# Mutating a minibinder against a Moraxellaceae CheW-like domain-containing protein

Target sequence: MAARGFIELLRLADYGRQRQQGGQENQNTRWSGIAFRFAGYQFVAPLGEVAEVMPVPGSTTIPSAKSWMRGLANVRGRLLPLTDLALFLDLPETEVTRLSKVMIVDQPTNYGGVIVDQVMGIHHFNKQSYFSSNAQLPDALAQYTSGYFERHGQQWHVFLFSKLIQDQAYLNASA

Starting binder: MIDEMRELIRLVEDDPYIEPYNKRMLLFFLRLVLDAIERGEATEEDLREQRKFVREIKDEAARKHRAAQ

Computed backbone of the complex, before any changes:
């Protein structure tokens, strides 16, 4: 297992709070995920999809403006490929800023980091506020989402990093 | 620049201590950099950055090997 990070701490905190609140009924009506922003849209990733969230690390970069593999970072001795999500999806370029974070996906066959515009931590939703439509997203983003939660008049699209990383691995068959 | 990047790739291929996953990832990455060099999209500073990065990874792998003995 990769070294512990911010998201692992959030998972432990959420898990403990659910037990302190004491009810399977609370767990049955509540869904939690990691809230983030990308390209002007709001997303939430299921807790099991993201192993770690960290500041964008120092990396060596590919000297090509069109490469979706932005660079390679040494994160505690394990080399993490960094994805430029806008380039991967053929969307308008986004700027890496002080607010940018890396969402680390660590699956048995896939390990990678995805740069997003902002991470807002764990958000909680009522399961009954879920809708299975992605009509408010560009197709490039919609292909990696599974519906959305509505909360306080805003939509939070459920983003599946496992799907994204699987497609990257397929496209890089020689990797 | 091309010959120097190819030498760097061989240096990684021949390194006995870099872990297999890290070696595959580093080689994949360096070959992408070589492609960019071949297209004329890289500078000498880019090459210097790759040499530094490889040196750091090789040194770390060697230190981990010695510490495990």
């Amino acid at each position: 297992m990769a070294a512990r990070g911010f998201i692992e701490l959030l998972r432990l905190a959420d898990y403990g709070r659910q037990r302190q609140q004491g009810g399977q009924e609370n767990q049955n009506t509540r869904w939690s995920g990691i809230a983030f922003r990308f390209a002007g849209y709001q997303f939430v990733a299921p807790l099991g999809e993201v192993a770690e969230v960290m500041p964008v690390p120092g990396s060596t970069t590919i000297p090509s403006a069109k490469s979706w593999m932005r660079g390679l970072a040494n994160v505690r001795g394990r080399l993490l490929p960094l994805t430029d999500l806008a380039l991967f999806l053929d969307l308008p370029e986004t700027e890496v800023t002080r607010l940018s974070k890396v969402m680390i996906v660590d699956q048995p066959t896939n390990y990678g980091g995805v740069i997003v515009d902002q991470v807002m931590g764990i958000h909680h939703f009522n399961k009954q506020s879920y809708f299975s439509s992605n009509a408010q997203l560009p197709d490039a983003l919609a292909q990696y989402t599974s519906g959305y939660f509505e909360r306080h008049g805003q939509q939070w699209h459920v983003f599946l990093f496992s799907k994204l990383i699987q497609d990257q691995a397929y496209l890089n068959a020689s990797a | 620049m091309i010959d120097e990047m190819r030498e760097l790739i061989r240096l990684v291929e021949d390194d006995p201590y870099i872990e297999p996953y890290n070696k595959r990832m580093l080689l994949f990455f360096l070959r992408l950099v070589l492609d960019a060099i071949e297209r004329g999209e890289a500078t000498e500073e880019d090459l210097r950055e790759q040499r530094k990065f490889v040196r750091e990874i090789k040194d770390e792998a060697a230190r981990k090997h010695r510490a495990a003995q």

All structures and outcomes here are computed predictions, unverified by experiment.

1. In predicted binding, p.Met25Asn, p.Glu49Arg and p.Ala62Leu were a step backward from the starting design. On binder helix 2, Asn25 traded methionine's contact with target Leu72 for a hydrogen bond to the target's Leu79 backbone, which binder Tyr21 lost. On helix 3, Arg49 gave up glutamate's bonds to target Thr60 and Thr61, a plausible cost. Position 62 made no lasting contact.

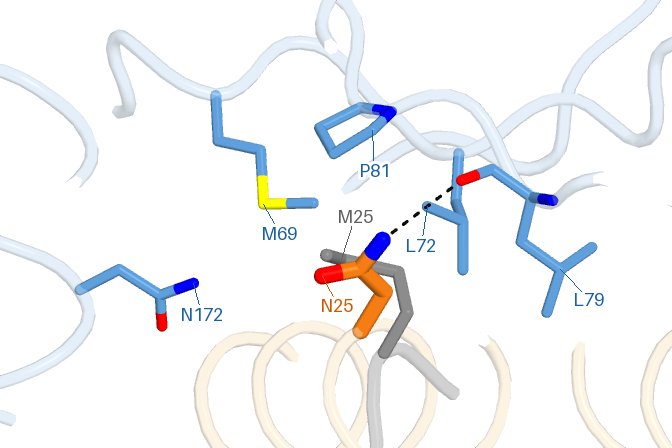
Mutation p.Met25Asn (old side chain gray, new orange) near target Leu72, Leu79 and Pro81 (blue). Here and below, any dashes link polar atoms that lie close in one sampled model; the text goes by what most predictions agree on, which may be fewer bonds.

2. Relative to the start, p.Tyr21Gln, p.Met25Asn and p.Phe28Ile made a better predicted binder, which became the incumbent. Gln21 hydrogen-bonded to target Arg78, where tyrosine had only rested. Asn25 bonded to the target's Leu79 and Tyr111 backbones, as a methionine side chain could not, and Ile28 kept contact with target Met69. Asn25 had now both lost and won, so its companions evidently mattered.

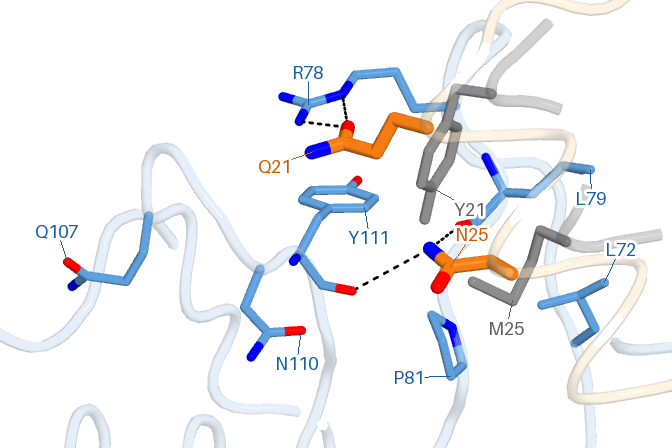
Mutations p.Tyr21Gln and p.Met25Asn beside target Arg78, Leu79, Pro81 and Tyr111.

3. With p.Phe29Gln and p.Glu60Gln, modelled binding appeared enhanced, and both were carried forward. Gln29 exchanged some of the ring's broad nonpolar contact for hydrogen bonds to target Thr60 and the Leu72 backbone. On helix 3, Gln60 kept the bond to target Asn74 and added one to the Gly77 backbone, perhaps because an amide can donate where a carboxylate cannot.

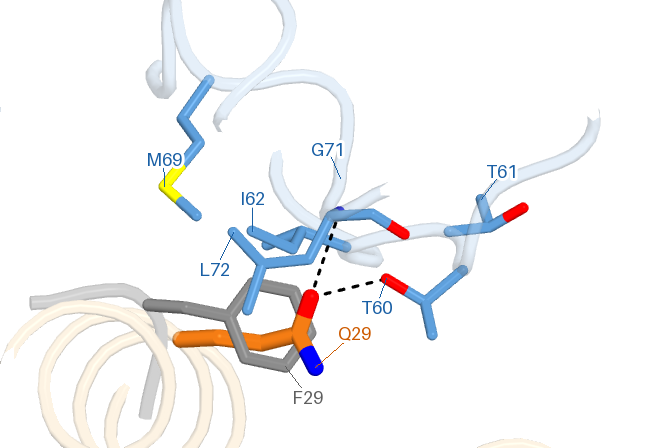
Mutation p.Phe29Gln among target Thr60, Ile62, Met69 and Leu72.

4. For the binder carrying p.Gln21Phe, p.Val33Ile and p.Glu41Met, predicted association was strongly disfavored relative to the incumbent. Phe21 lay against target Arg78 but could not keep glutamine's hydrogen bond. Ile33 shifted from target Pro63 to Ile62, while Met41, in the binder's loop, met Pro63. Binder Gln29 also lost its bond to target Thr60.

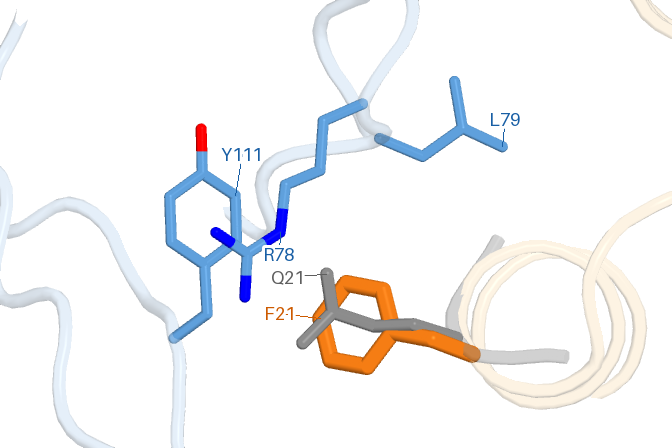
Mutation p.Gln21Phe beside target Arg78, Leu79 and Tyr111.

5. The variant with p.Leu32Val, p.Val33Leu and p.Glu41Phe was a much weaker predicted binder than the incumbent. Val32 retained target Ile62 and Met69, and both Leu33 and Phe41 touched target Pro63. However, binder Ala42 left that proline and Gln29 left target Thr60, suggesting that the reshaped side chains disturbed their neighbors' fit.

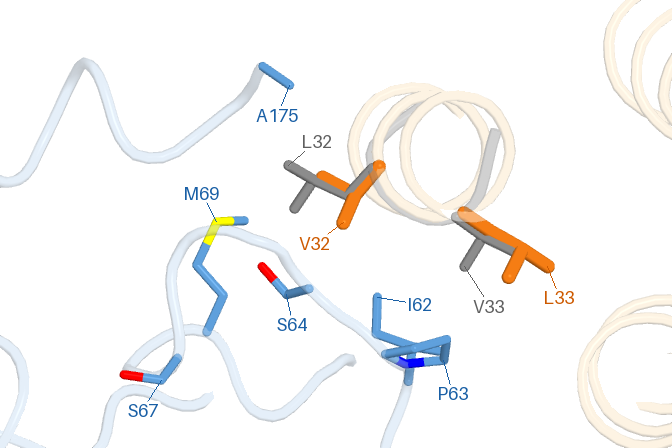
Mutations p.Leu32Val and p.Val33Leu near target Ile62, Pro63, Ser64 and Met69.

6. Together, p.Ile28Trp, p.Leu32Phe and p.Val33Tyr seemed to hurt modelled binding badly. Trp28 and Phe32 stayed against target Met69, and Tyr33 added a hydrogen bond to the target's Thr61 backbone. Yet binder Gln29 and Ala42 again lost the same partners. The rings may have been too bulky for helix 2 to sit closely.

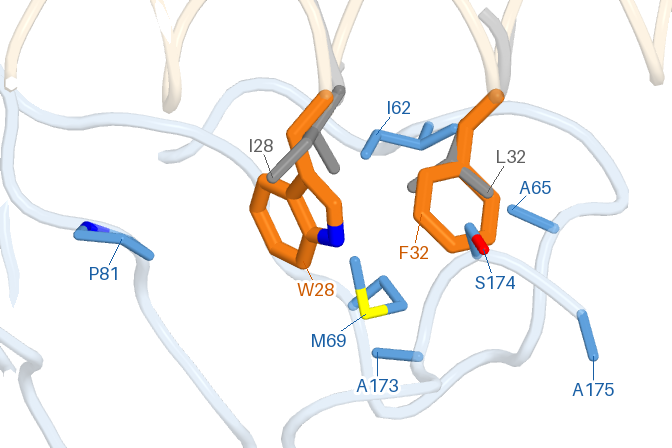
Mutations p.Ile28Trp and p.Leu32Phe near target Ile62, Ala65, Met69 and Ala173.

7. In predicted binding, p.Leu26Ile, p.Glu49Val and p.Gln50Leu were a large step backward. The binder could not be placed reliably, leaving no new contacts to interpret. In the incumbent, Glu49 had bonded to the target's Thr61 backbone, which valine's side chain cannot do, while Leu26 and Gln50 had only grazed the target.

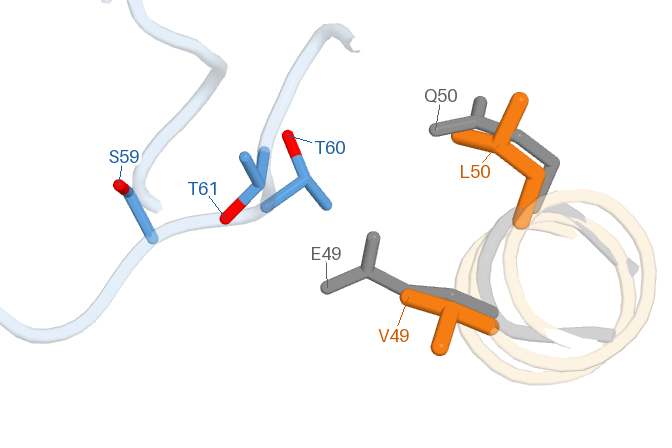
Mutations p.Glu49Val and p.Gln50Leu, overlaid on the incumbent's pose, near target Thr60 and Thr61.

8. Relative to the incumbent, p.Val33Thr and p.Glu49Gln made a poorer predicted binder. Thr33, valine-shaped but polar, still met target Pro63. Gln49 lost glutamate's bond to the target's Thr61 backbone, and binder Gln29 parted from target Thr60. Even conservative changes apparently loosened the grip on this target loop.

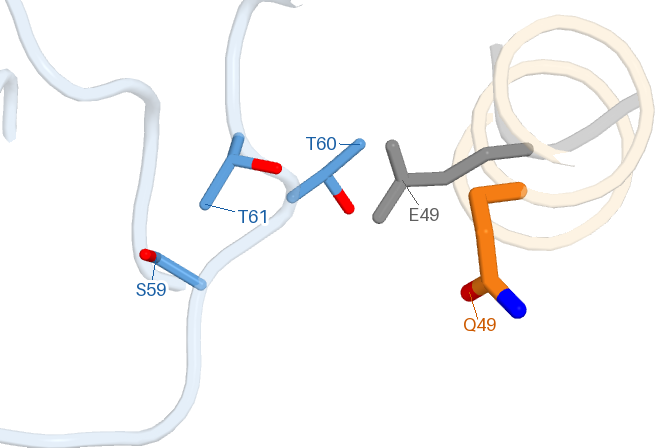
Mutation p.Glu49Gln beside target Ser59, Thr60 and Thr61.

9. With p.Leu26Phe and p.Asp46Tyr, modelled binding appeared greatly diminished, and no dependable arrangement of the complex emerged. Leu26 had brushed target Leu72 and Leu79, and Asp46 had rested against target Pro63. Either ring might have crowded its site, but the contacts could not establish this.

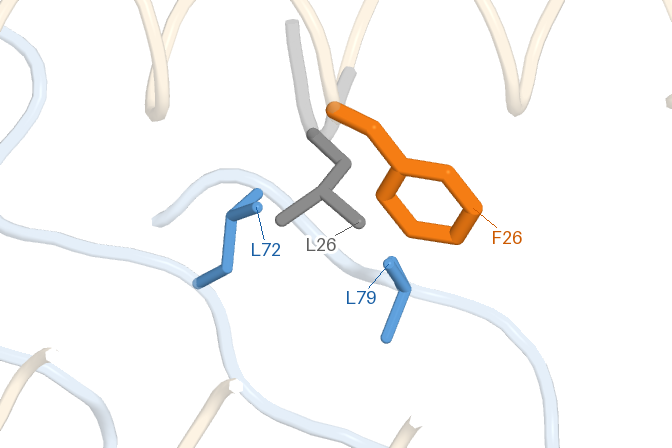
Mutation p.Leu26Phe, overlaid on the incumbent's pose, near target Leu72 and Leu79.

10. For the binder carrying p.Gln29Phe and p.Asp35Ala, predicted association was about on par with the incumbent, which stayed. The restored ring replaced glutamine's hydrogen bonds with wider contact that included target Met69, possibly an even trade. Position 35 had no steady partner. This parity hinted that Gln60 had supplied the gain in design 3.

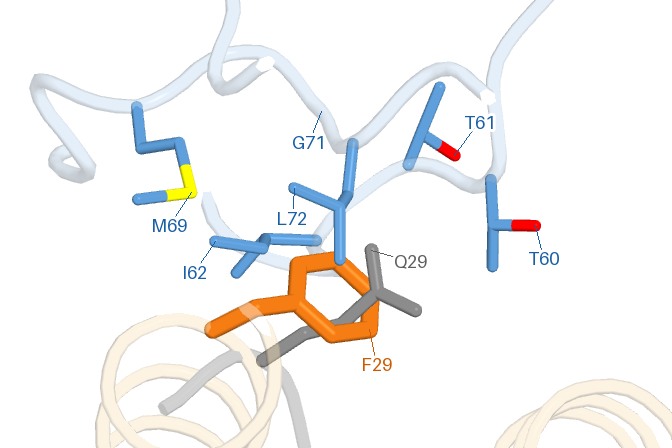
Mutation p.Gln29Phe among target Thr60, Ile62, Met69 and Leu72.

11. The variant with p.Leu32Glu, p.Asp46Leu and p.Gln60Met was a much weaker predicted binder. Glu32 bonded to target Ser64 but abandoned Ile62 and Met69, a nonpolar patch probably ill-suited to a charge. Met60 lost the bonds to target Asn74 and Gly77. Leu46 touched target Pro63, as aspartate had.

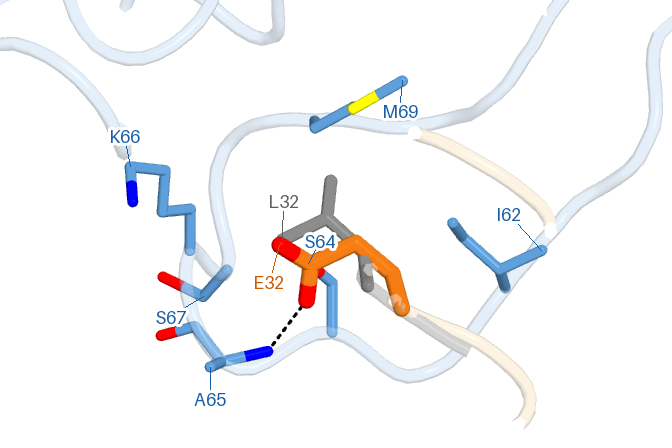
Mutation p.Leu32Glu near target Ile62, Ser64 and Met69.

12. Together, p.Gln29Phe and p.Gln50Val seemed to help modelled binding, giving a new incumbent. Phe29 traded glutamine's bonds for a nonpolar seat among target Thr60, Ile62, Met69 and Leu72, and binder Leu26 settled against target Leu72 and Leu79. Comparison with design 10 suggested a benefit from Val50 or from keeping Asp35, though direct contacts explained neither: Val50 only skimmed target Thr60.

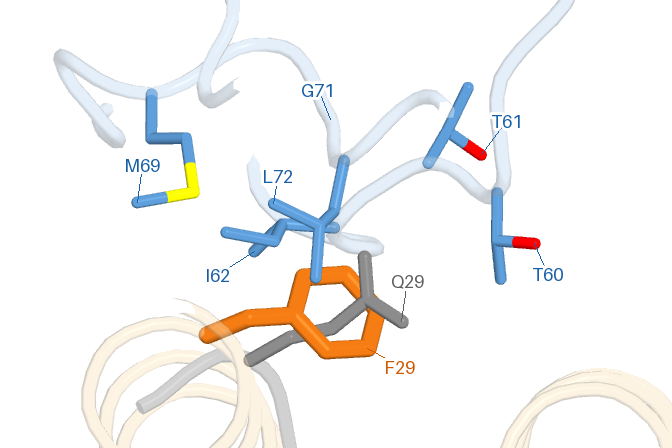
Mutation p.Gln29Phe beside target Thr60, Ile62, Met69 and Leu72.

13. In predicted binding, p.Phe29Met and p.Glu41Phe were a step backward from that incumbent. Met29 reached the same target residues as the ring, though a flexible chain may fill the site less firmly. Phe41 lost glutamate's hydrogen bond to target Ser64, and binder Asn25 lost its bond to the target's Tyr111 backbone.

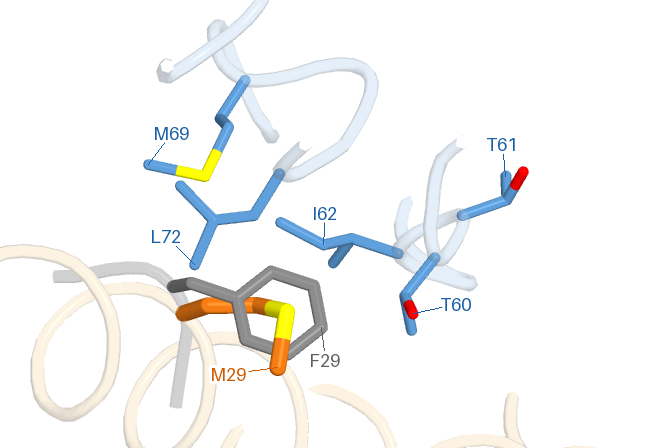
Mutation p.Phe29Met among target Thr60, Ile62, Met69 and Leu72.

14. Relative to the incumbent, p.Phe29Leu and p.Val33Gly made a far poorer predicted binder. The smaller Leu29 no longer reached target Ile62 or Met69, and Gly33 lost target Pro63. Stripping away nonpolar surface likely left this patch underfilled, and glycine may also have destabilized helix 2.

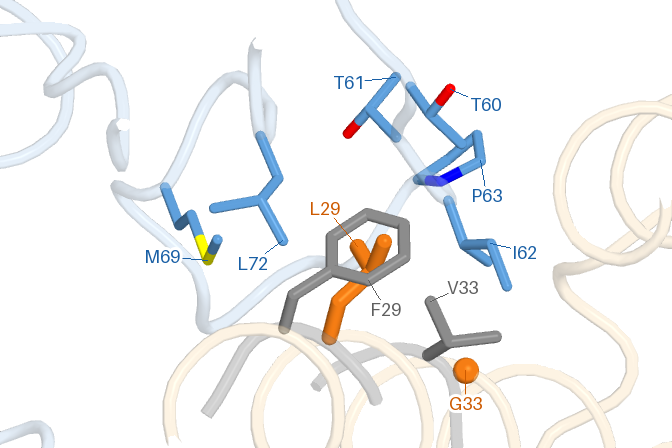
Mutations p.Phe29Leu and p.Val33Gly near target Ile62, Pro63, Met69 and Leu72.

15. With p.Phe29Lys and p.Gln60Met, modelled binding appeared sharply diminished, and the binder's placement was too uncertain to read. Lysine would bring a charge to the ring's largely nonpolar site, and methionine could not reproduce glutamine's bonds to target Asn74 and Gly77. Either could have contributed.

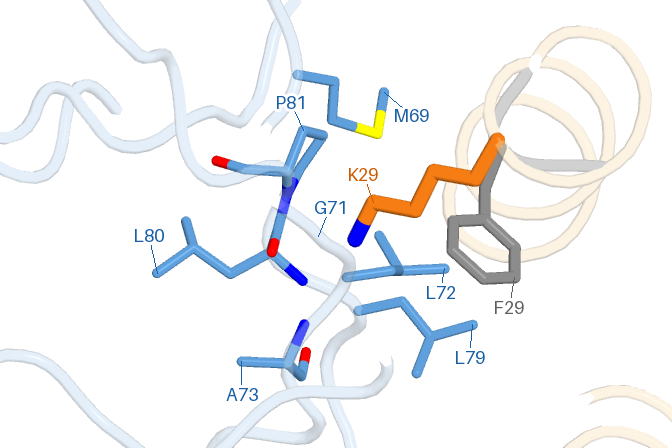
Mutation p.Phe29Lys, overlaid on the incumbent's pose, near target Met69, Gly71 and Leu72.

Design 12 was the best overall, with a confidently modelled interface and far better predicted binding than the start. It carried p.Tyr21Gln, p.Met25Asn, p.Phe28Ile, p.Gln50Val and p.Glu60Gln.

Final binder: MIDEMRELIRLVEDDPYIEPQNKRNLLIFLRLVLDAIERGEATEEDLREVRKFVREIKDQAARKHRAAQ

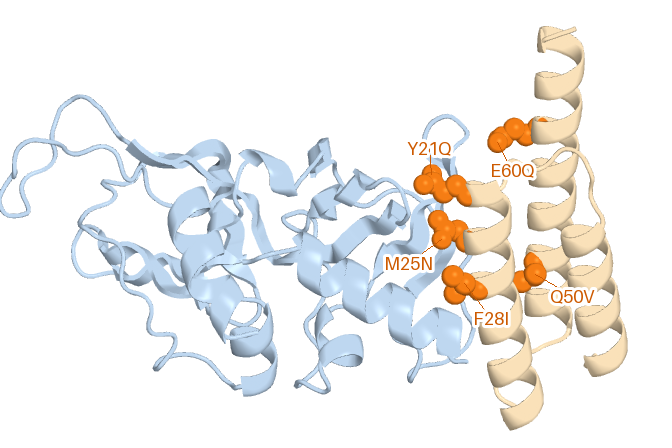
The final complex, target pale blue and binder pale orange, with side chains that differ from the start as orange spheres.

The predictions favored a nonpolar center on helix 2: binder Leu26, Ile28, Phe29, Leu32 and Val33 covering target Ile62, Pro63, Met69, Leu72 and Leu79, supported by binder Phe53 and Ile57. Glutamine was also workable at position 29. Alongside, they favored neutral amides: binder Gln21 for target Arg78, Asn22 and Asn25 for the target backbone around Leu79, and Gln60 for target Asn74 and Gly77. At the other end, binder Arg39 and Glu41 bonded to target Ser64.

The predictions disfavored added bulk or charge in the center, nonpolar replacements at binder positions 21, 41, 46 and 60, and every tested substitution of Val33 or Glu49. Because mutations always came in groups, these preferences remain inferences.